User: The target is a toxin from Eubacteriales.

Target sequence: MCLTRPLSRKRIRWLANNLRKAFNLQDEIYLPIVLILEDLAREGCFNLELVPISKMPQAFGEYIPSEKILRIREDIYLDAADGDGFARSTCAHELGHFIMGHGEEPIKFSRHANSTAIIKPYEDSEWQANAFAGELLVPKHLVDGLKPREVSEKCDVTRAMAKYQLYVYKREKF

Starting minibinder sequence: DEVKEFVGDLIEEAESMLEELEEEDDDDDDDDRKELISEIKDKLEEIIKVADNGDDDDPSAIKKIIVLFIEIMQLYFEARRQ

In silico complex, binder last:
């Protein structure tokens, strides 16, 4: 958990929707997350690094901004390419760190975080990356009226993510 | 043609981002923000150049435009403080 600049879900949704727009995917309920990672890596946005379980046994992925590395465990990457919802969410989560610039904040934010023990969810980079993954993989405007099973099947996300995103959308005022 | 419409939509969205940043004239420290706005302008000009000079069907030109748009999105996001 790292302190970062505050972000509301509304702003995170704006980012996710504009990423879809950049790939002309505004009306496509299924997001080809692995292909997007490969395109961005090919264009030099980051180095996509696949590592075996033995090199990263305690984590599924990580983003290393100082070296421009988006690292994903090899088994997770292959599972995501095969449509596994958890693996796809992991890939989207790491992409979220790149998109939102986590770990690239000014030094003054780093010093402030070290002096306080309380970090609110909207200042938590992991919360933000999870929110981004959900908003990206489960686009609000395309899932209206769908049940959790339908969202899970059409978006290729876990039942848990489908339920959670629909719950969030249902309780929103905007 | 669909490609020209798609690229046009990206340019319009980037122009909207830039317009919003320029309208939010804030009394706070603007030096970093002004640098970000300048970078956005440079990248938007490059999108327009690539769109004008390239064959609309060239996948390499389209990918370059997509990456430039994502970079503009990131700069806009960085420029907006909360």
């Amino acid at each position: 958990m790292c302190l970062t600049r505050p972000l509301s879900r509304k702003r995170i949704r704006w980012l996710a929707n504009n990423l879809r727009k950049a790939f002309n995917l505004q009306d496509e309920i299924y997001l080809p997350i692995v292909l997007i990672l490969e395109d961005l890596a090919r264009e030099g946005c980051f180095n996509l690094e696949l590592v075996p379980i033995s090199k990263m046994p305690q984590a599924f992925g990580e983003y290393i901004p100082s070296e421009k590395i988006l690292r994903i465990r090899e088994d997770i990457y292959l599972d995501a390419a095969d449509g596994d919802g958890f693996a796809r969410s992991t890939c989207a989560h790491e992409l979220g760190h790149f998109i939102m610039g986590h770990g690239e904040e000014p030094i003054k934010f780093s010093r402030h975080a070290n002096s306080t023990a309380i970090i609110k969810p909207y200042e938590d980079s992991e919360w933000q990356a999870n929110a981004f993954a959900g908003e990206l993989l489960v686009p609000k405007h395309l899932v209206d009226g769908l049940k959790p099973r339908e969202v899970s099947e059409k978006c290729d996300v876990t039942r848990a993510m489908a339920k959670y995103q629909l719950y969030v959308y249902k309780r929103e005022k905007f | 043609d669909e490609v020209k419409e798609f690229v046009g939509d990206l340019i319009e969205e980037a122009e909207s981002m830039l317009e919003e940043l320029e309208e939010e004239d804030d009394d706070d420290d603007d030096d970093d923000r002004k640098e970000l706005i300048s970078e956005i302008k440079d990248k938007l000009e490059e999108i327009i150049k690539v769109a004008d000079n390239g064959d609309d069907d060239d996948p390499s030109a389209i990918k370059k435009i997509i990456v430039l748009f994502i970079e503009i999105m990131q700069l806009y996001f960085e420029a907006r403080r909360q």

All structures and outcomes discussed here are computed predictions, not measurements.

What is the verdict on binder mutations K63->R + F69->Y + M73->L?

Model: Beneficial, by prediction, and this variant becomes the parent. All three sit on binder helix 3. R63 forms a salt bridge with target E43, replacing the lysine's bridge to D39, though it lies near the target's positive R42. Y69 hydrogen-bonds to target N18 and still rests against A22. L73 keeps target W14 and N18 but gives up L15 and I99. The new polar contacts may help, but no mutation can be credited alone.

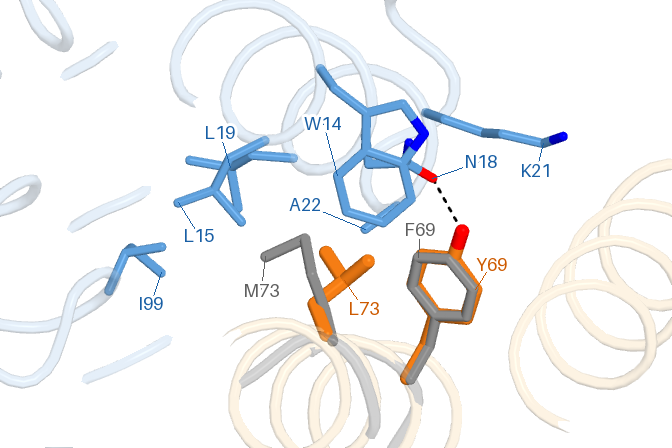
M73->L and F69->Y near target W14, N18 and A22, with old side chains gray, new ones orange and target residues blue. The close-ups each come from a single predicted structure, whose polar contacts are dashed; the discussion ignores those that don't recur across predictions.

User: Might the R63->Q variant be expected to bind more poorly?

Model: Yes, much poorer binding is expected. Glutamine still lies against target E43 but cannot form the salt bridge. It probably gives up that attraction without supplying anything in its place. The parent keeps R63.

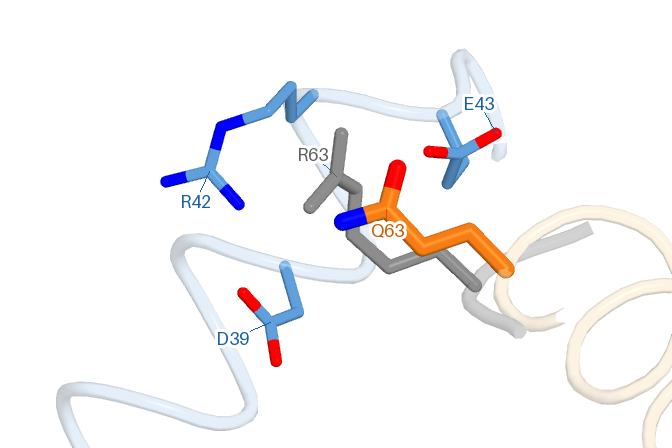
R63->Q beside target D39, R42 and E43.

User: Would Y69->F + L73->F + E78->Q be a predicted gain or loss?

Model: A large predicted loss, so the parent stands. The variant has no reliable docked arrangement, leaving its contacts unknown. Chemically, it removes the hydroxyl that bonds to target N18, puts a bulky ring where leucine meets target W14, and neutralizes the charge paired with target R5. Any of these could contribute.

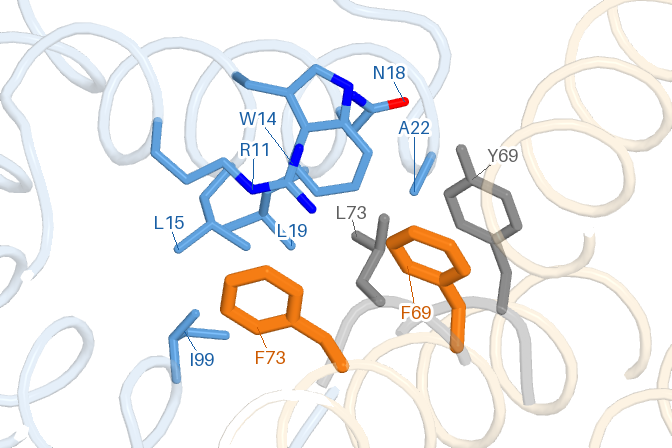
L73->F and Y69->F near target W14, L15, N18 and A22.

User: Is Y69->D an improvement or a regression over the parent?

Model: A severe regression in the model, and it is dropped. The binder can no longer be placed with confidence. Tyrosine bonds to target N18 and covers A22, whereas aspartate is short and charged, so it probably cannot replace the ring against that small nonpolar side chain.

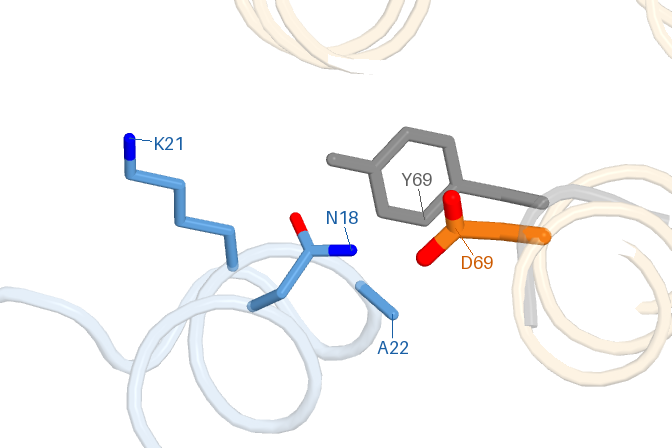
Y69->D beside target N18, K21 and A22.

User: Predict the direction in which R81->Q shifts affinity.

Model: Neither direction; predicted affinity is about level, and the parent stays. Near the end of helix 3, binder R81 hydrogen-bonds to the target's M100 backbone but also sits against its positive R5. Glutamine keeps the R5 contact while losing both the bond and the charge repulsion, which may cancel out.

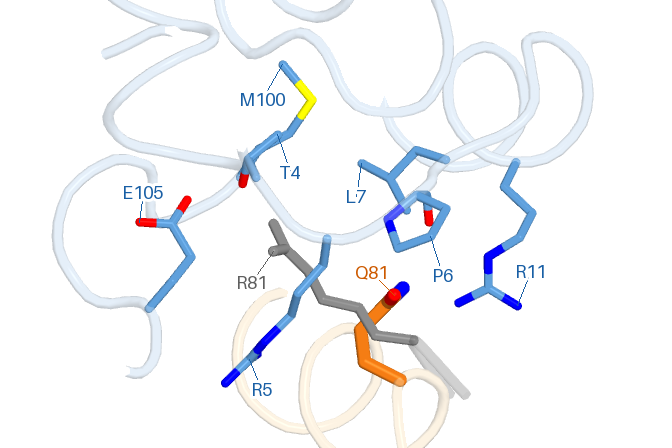
R81->Q near target R5, M100 and E105.

User: True or false: Q82->I would boost predicted affinity.

Model: False; it is expected to stay about level. The binder's last residue has no stable target contact as glutamine, and isoleucine only grazes target P6, probably burying too little surface to matter. The mutation is not kept.

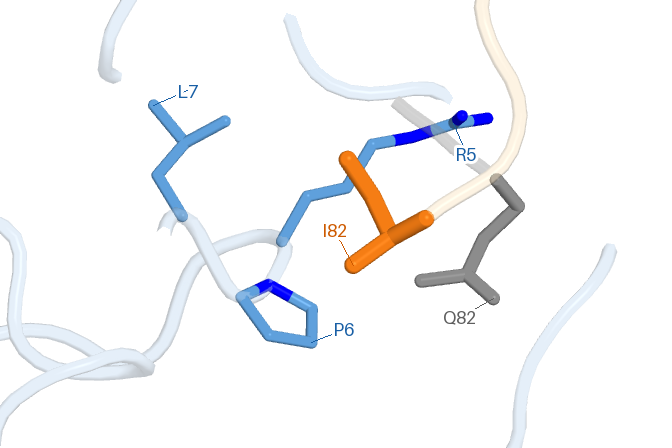
Q82->I near target R5, P6 and L7.

User: Verdict on F77->W?

Model: Strongly beneficial in the prediction, and this is the new parent. On helix 3, phenylalanine contacts target L7, L15 and M100. Tryptophan keeps L15 and M100 and trades L7 for R11 and I12, so its larger ring plausibly fills this mostly nonpolar patch better. Nearby, binder R80 gains a backbone hydrogen bond with target R11, while binder R81 stops leaning on target R5.

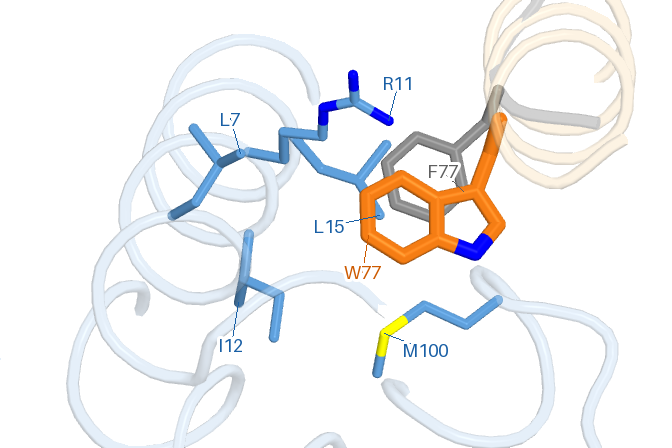
F77->W among target L7, R11, I12, L15 and M100.

User: Might R63->W + I70->V + Y76->W be expected to bind more poorly?

Model: No; predicted binding is similar, and the parent is unchanged. W63 loses the salt bridge but spreads over target F23, D39 and E43. The smaller V70 only skims the patch where isoleucine meets target L19, A22 and F23. W76 keeps target W14 and adds R11. Extra aromatic contact may offset the losses, and in this combination binder position 63 manages without a charge.

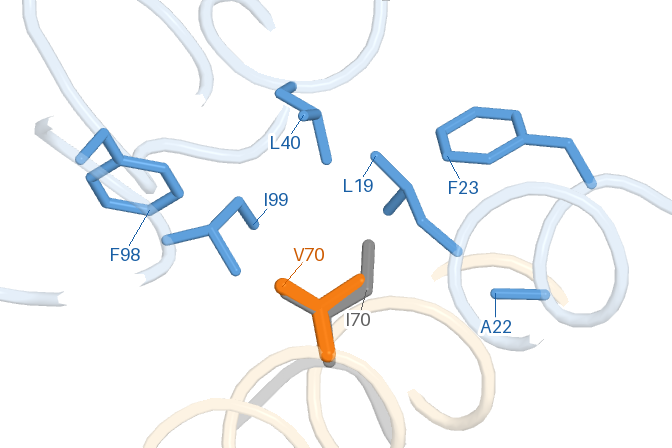
I70->V facing target L19, A22, F23, L40, F98 and I99.

User: Would D9->V + R63->K + L73->F be a gain or a loss?

Model: A heavy loss is predicted, so none is kept. No dependable complex emerges. In the parent, D9 on helix 1 only brushes target K21, R63 pairs with target E43, and L73 meets target W14 and N18. Phenylalanine at 73 again accompanies a collapse, suggesting crowding, though it is not tested alone.

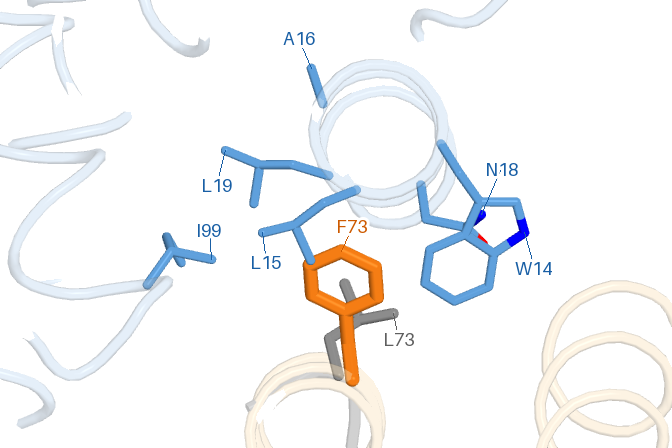
L73->F near target W14, L15 and N18, with the variant laid onto the parent's pose.

User: Is R63->H + V67->L + Y69->S an improvement or a regression?

Model: A large predicted regression, and the parent stands. The binder's placement is too uncertain to read new contacts. Histidine is unlikely to keep the salt bridge to target E43, leucine adds bulk where valine meets target E43 and C45, and serine lacks tyrosine's reach toward target N18 and A22. Their effects cannot be separated.

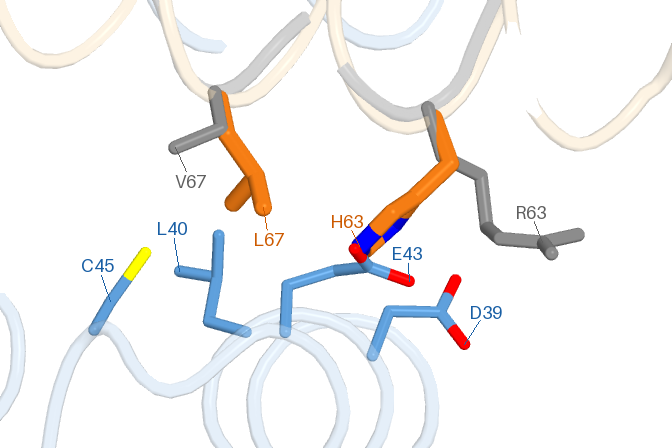
R63->H and V67->L near target D39, E43 and C45, with the variant laid onto the parent's pose.

User: Which way should F6->H + E78->Q + R81->Q shift predicted affinity?

Model: Upward; affinity is expected to rise, and all three enter the parent. On helix 1, H6 keeps phenylalanine's contacts with target A22 and N24 and adds a hydrogen bond to the A22 backbone. Binder E78 has no steady partner in the outgoing parent, and Q78 just reaches target P106. Q81 gives up arginine's bond to target M100 and salt bridge to E105, only brushing R111. The histidine bond is a plausible contributor, but it is not isolated.

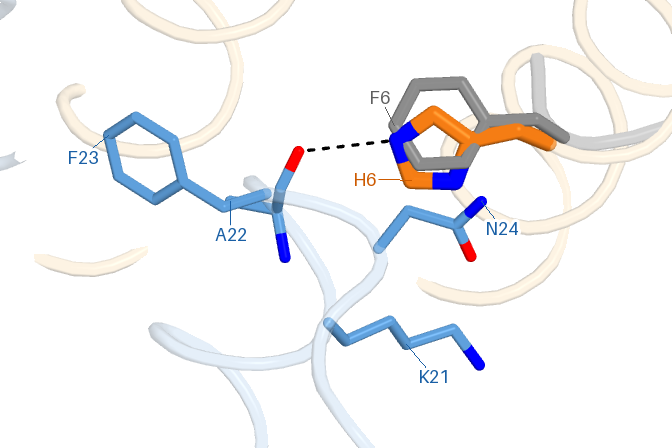
F6->H beside target K21, A22, F23 and N24.

User: True or false: H6->N + E13->Y + M17->T would boost predicted affinity.

Model: False; computed affinity falls sharply, and these helix 1 mutations are discarded. N6 keeps target N24 but loses both the packing and the backbone bond at A22. Y13 rests on target K21 without glutamate's salt bridge, while T17 still meets target W14. Binder L10 and I66 also lose contact with target K21 and A22, respectively, suggesting that this whole region loosens.

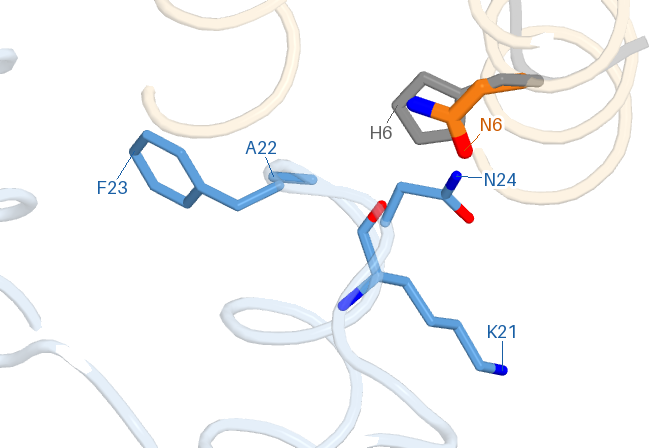
H6->N beside target A22 and N24.

User: Verdict on L10->Q + D32->Y + I66->Y?

Model: Strongly detrimental in the model, so the parent stays. Polar Q10 hardly reaches target K21 and A22, which leucine covers. On helix 2, Y32 exchanges a salt bridge with target K108 for contact with P106. Y66 on helix 3 still meets target A22 and F23, but binder H6 stops packing against A22 and bonds to the target's K21 backbone. Lost packing and lost charge pairing may both matter.

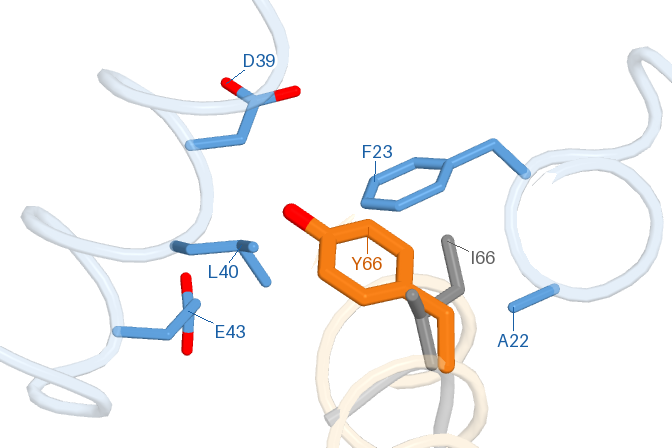
I66->Y near target A22, F23 and L40.

User: Might E35->A be expected to bind more poorly?

Model: No; modelled binding is similar, and the parent keeps E35. Neither side chain at this helix 2 position makes a lasting target contact, which fits the result. Binder H6 loses its packing against target A22, with little apparent cost.

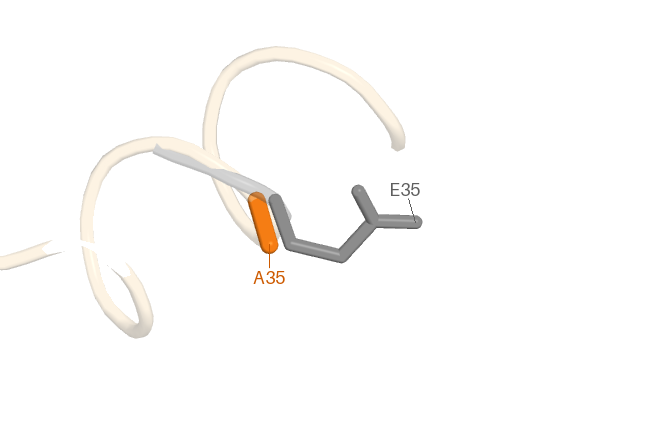
E35->A on the binder, with no target residue close enough to be drawn.

User: Would D9->I + L73->Q + W77->Q be a gain or a loss?

Model: A large predicted loss, and the variant is set aside. It has no trustworthy bound arrangement. Binder D9 is peripheral, but L73 covers target W14 and N18, and W77 covers target R11, I12, L15 and M100. Making both polar probably strips much of the hydrophobic face from helix 3, though each mutation's share is unknown.

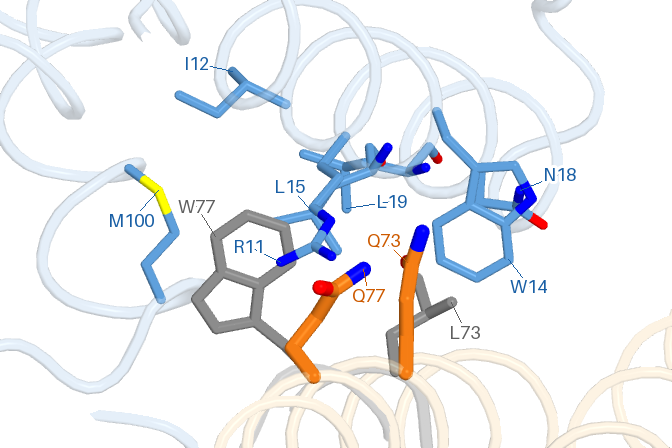
W77->Q and L73->Q near target I12, W14, L15 and M100, with the variant laid onto the parent's pose.

User: Is Q74->Y an improvement or a regression?

Model: A predicted regression, so Q74 stays. This helix 3 glutamine lies against target F98 and I99 and hydrogen-bonds to the F98 backbone. Tyrosine keeps I99, reaches target G101 and bonds to E104, but leaves F98. The new bond to a flexible side chain apparently does not repay the lost backbone bond and packing.

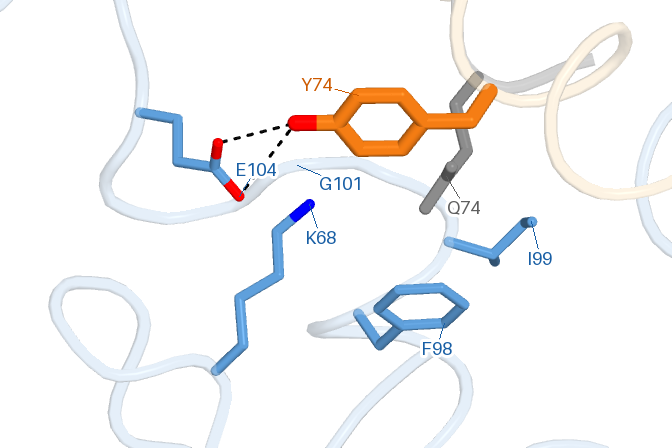
Q74->Y near target F98, I99, G101 and E104.

User: Predict how I70->V + L73->Q + Q74->N shifts affinity.

Model: Downward; predicted affinity drops steeply, and the parent is retained. The binder sits differently on the target. V70 meets target I99 instead of L19, A22 and F23. Q73 leaves target W14 and N18 for glancing contacts with R5, R11 and L15, and N74 bonds to target R5 instead of F98. Shortening two central side chains and making another polar probably undermines the original fit.

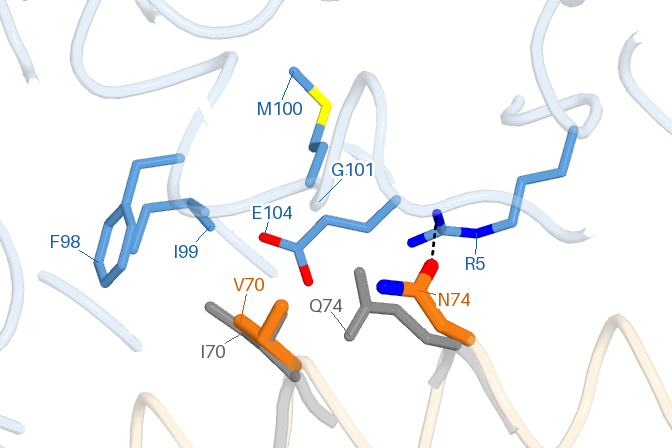
I70->V and Q74->N near target R5, F98 and I99, with the old binder laid onto the new pose.

User: True or false: D9->Q + Y69->D + Q82->Y would boost predicted affinity.

Model: False; it is expected to fall a long way, and the variant is not kept. D69 loses tyrosine's hydrogen bond to target N18 and scarcely meets A22. Q9 and Y82 merely swap faint contacts, from target K21 to Q26 and from target R111 to P106. Since Y69->D alone is very damaging in an earlier parent, it is the likeliest cause.

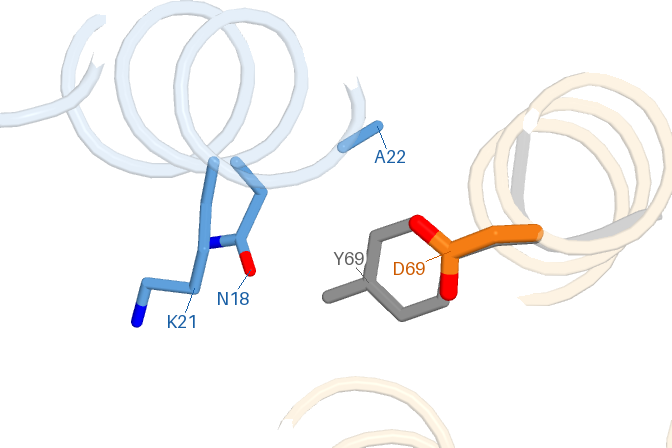
Y69->D near target N18, K21 and A22.

User: Which design is best overall?

Model: The parent carrying F6->H + K63->R + F69->Y + M73->L + F77->W + E78->Q + R81->Q. It is predicted to bind far better than the start, with a confidently modelled interface.

Final sequence: DEVKEHVGDLIEEAESMLEELEEEDDDDDDDDRKELISEIKDKLEEIIKVADNGDDDDPSAIRKIIVLYIEILQLYWQARQQ

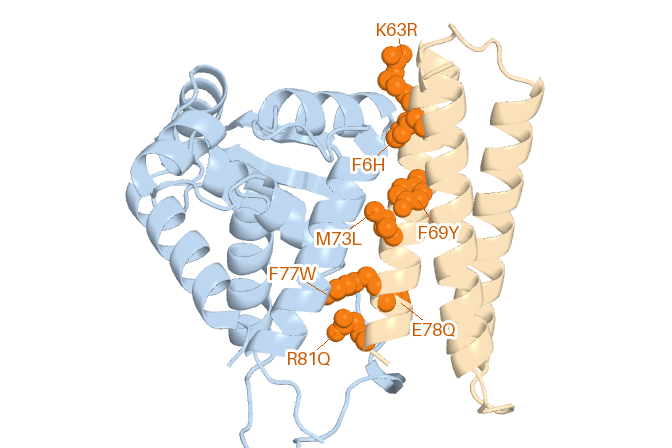
The whole final complex, with the target pale blue, the binder pale orange and side chains that differ from the start as orange spheres.

User: What does this target want from a binder?

Model: The predictions favor a hydrophobic face on helix 3, edged with well-placed polar groups. Single mutations give the clearest evidence: tryptophan at binder position 77 against target R11, I12, L15 and M100; tyrosine over aspartate at 69, by target N18 and A22; glutamine over tyrosine at 74, bonding to the target's F98 backbone; and arginine over glutamine at 63, paired with target E43. Tryptophan at 63 is tolerated in one combination.

Grouped mutations suggest, less firmly, keeping aliphatic side chains at binder positions 10, 66, 70 and 73, histidine at 6 by the target's A22 backbone, and binder E13 and D32 opposite target K21 and K108. Single changes at binder positions 35, 81 and 82 make little difference.

The predictions disfavor short polar residues at 69, combinations that put phenylalanine at 73 or glutamine into the hydrophobic face, and giving up the salt bridge at 63 with no added packing in return.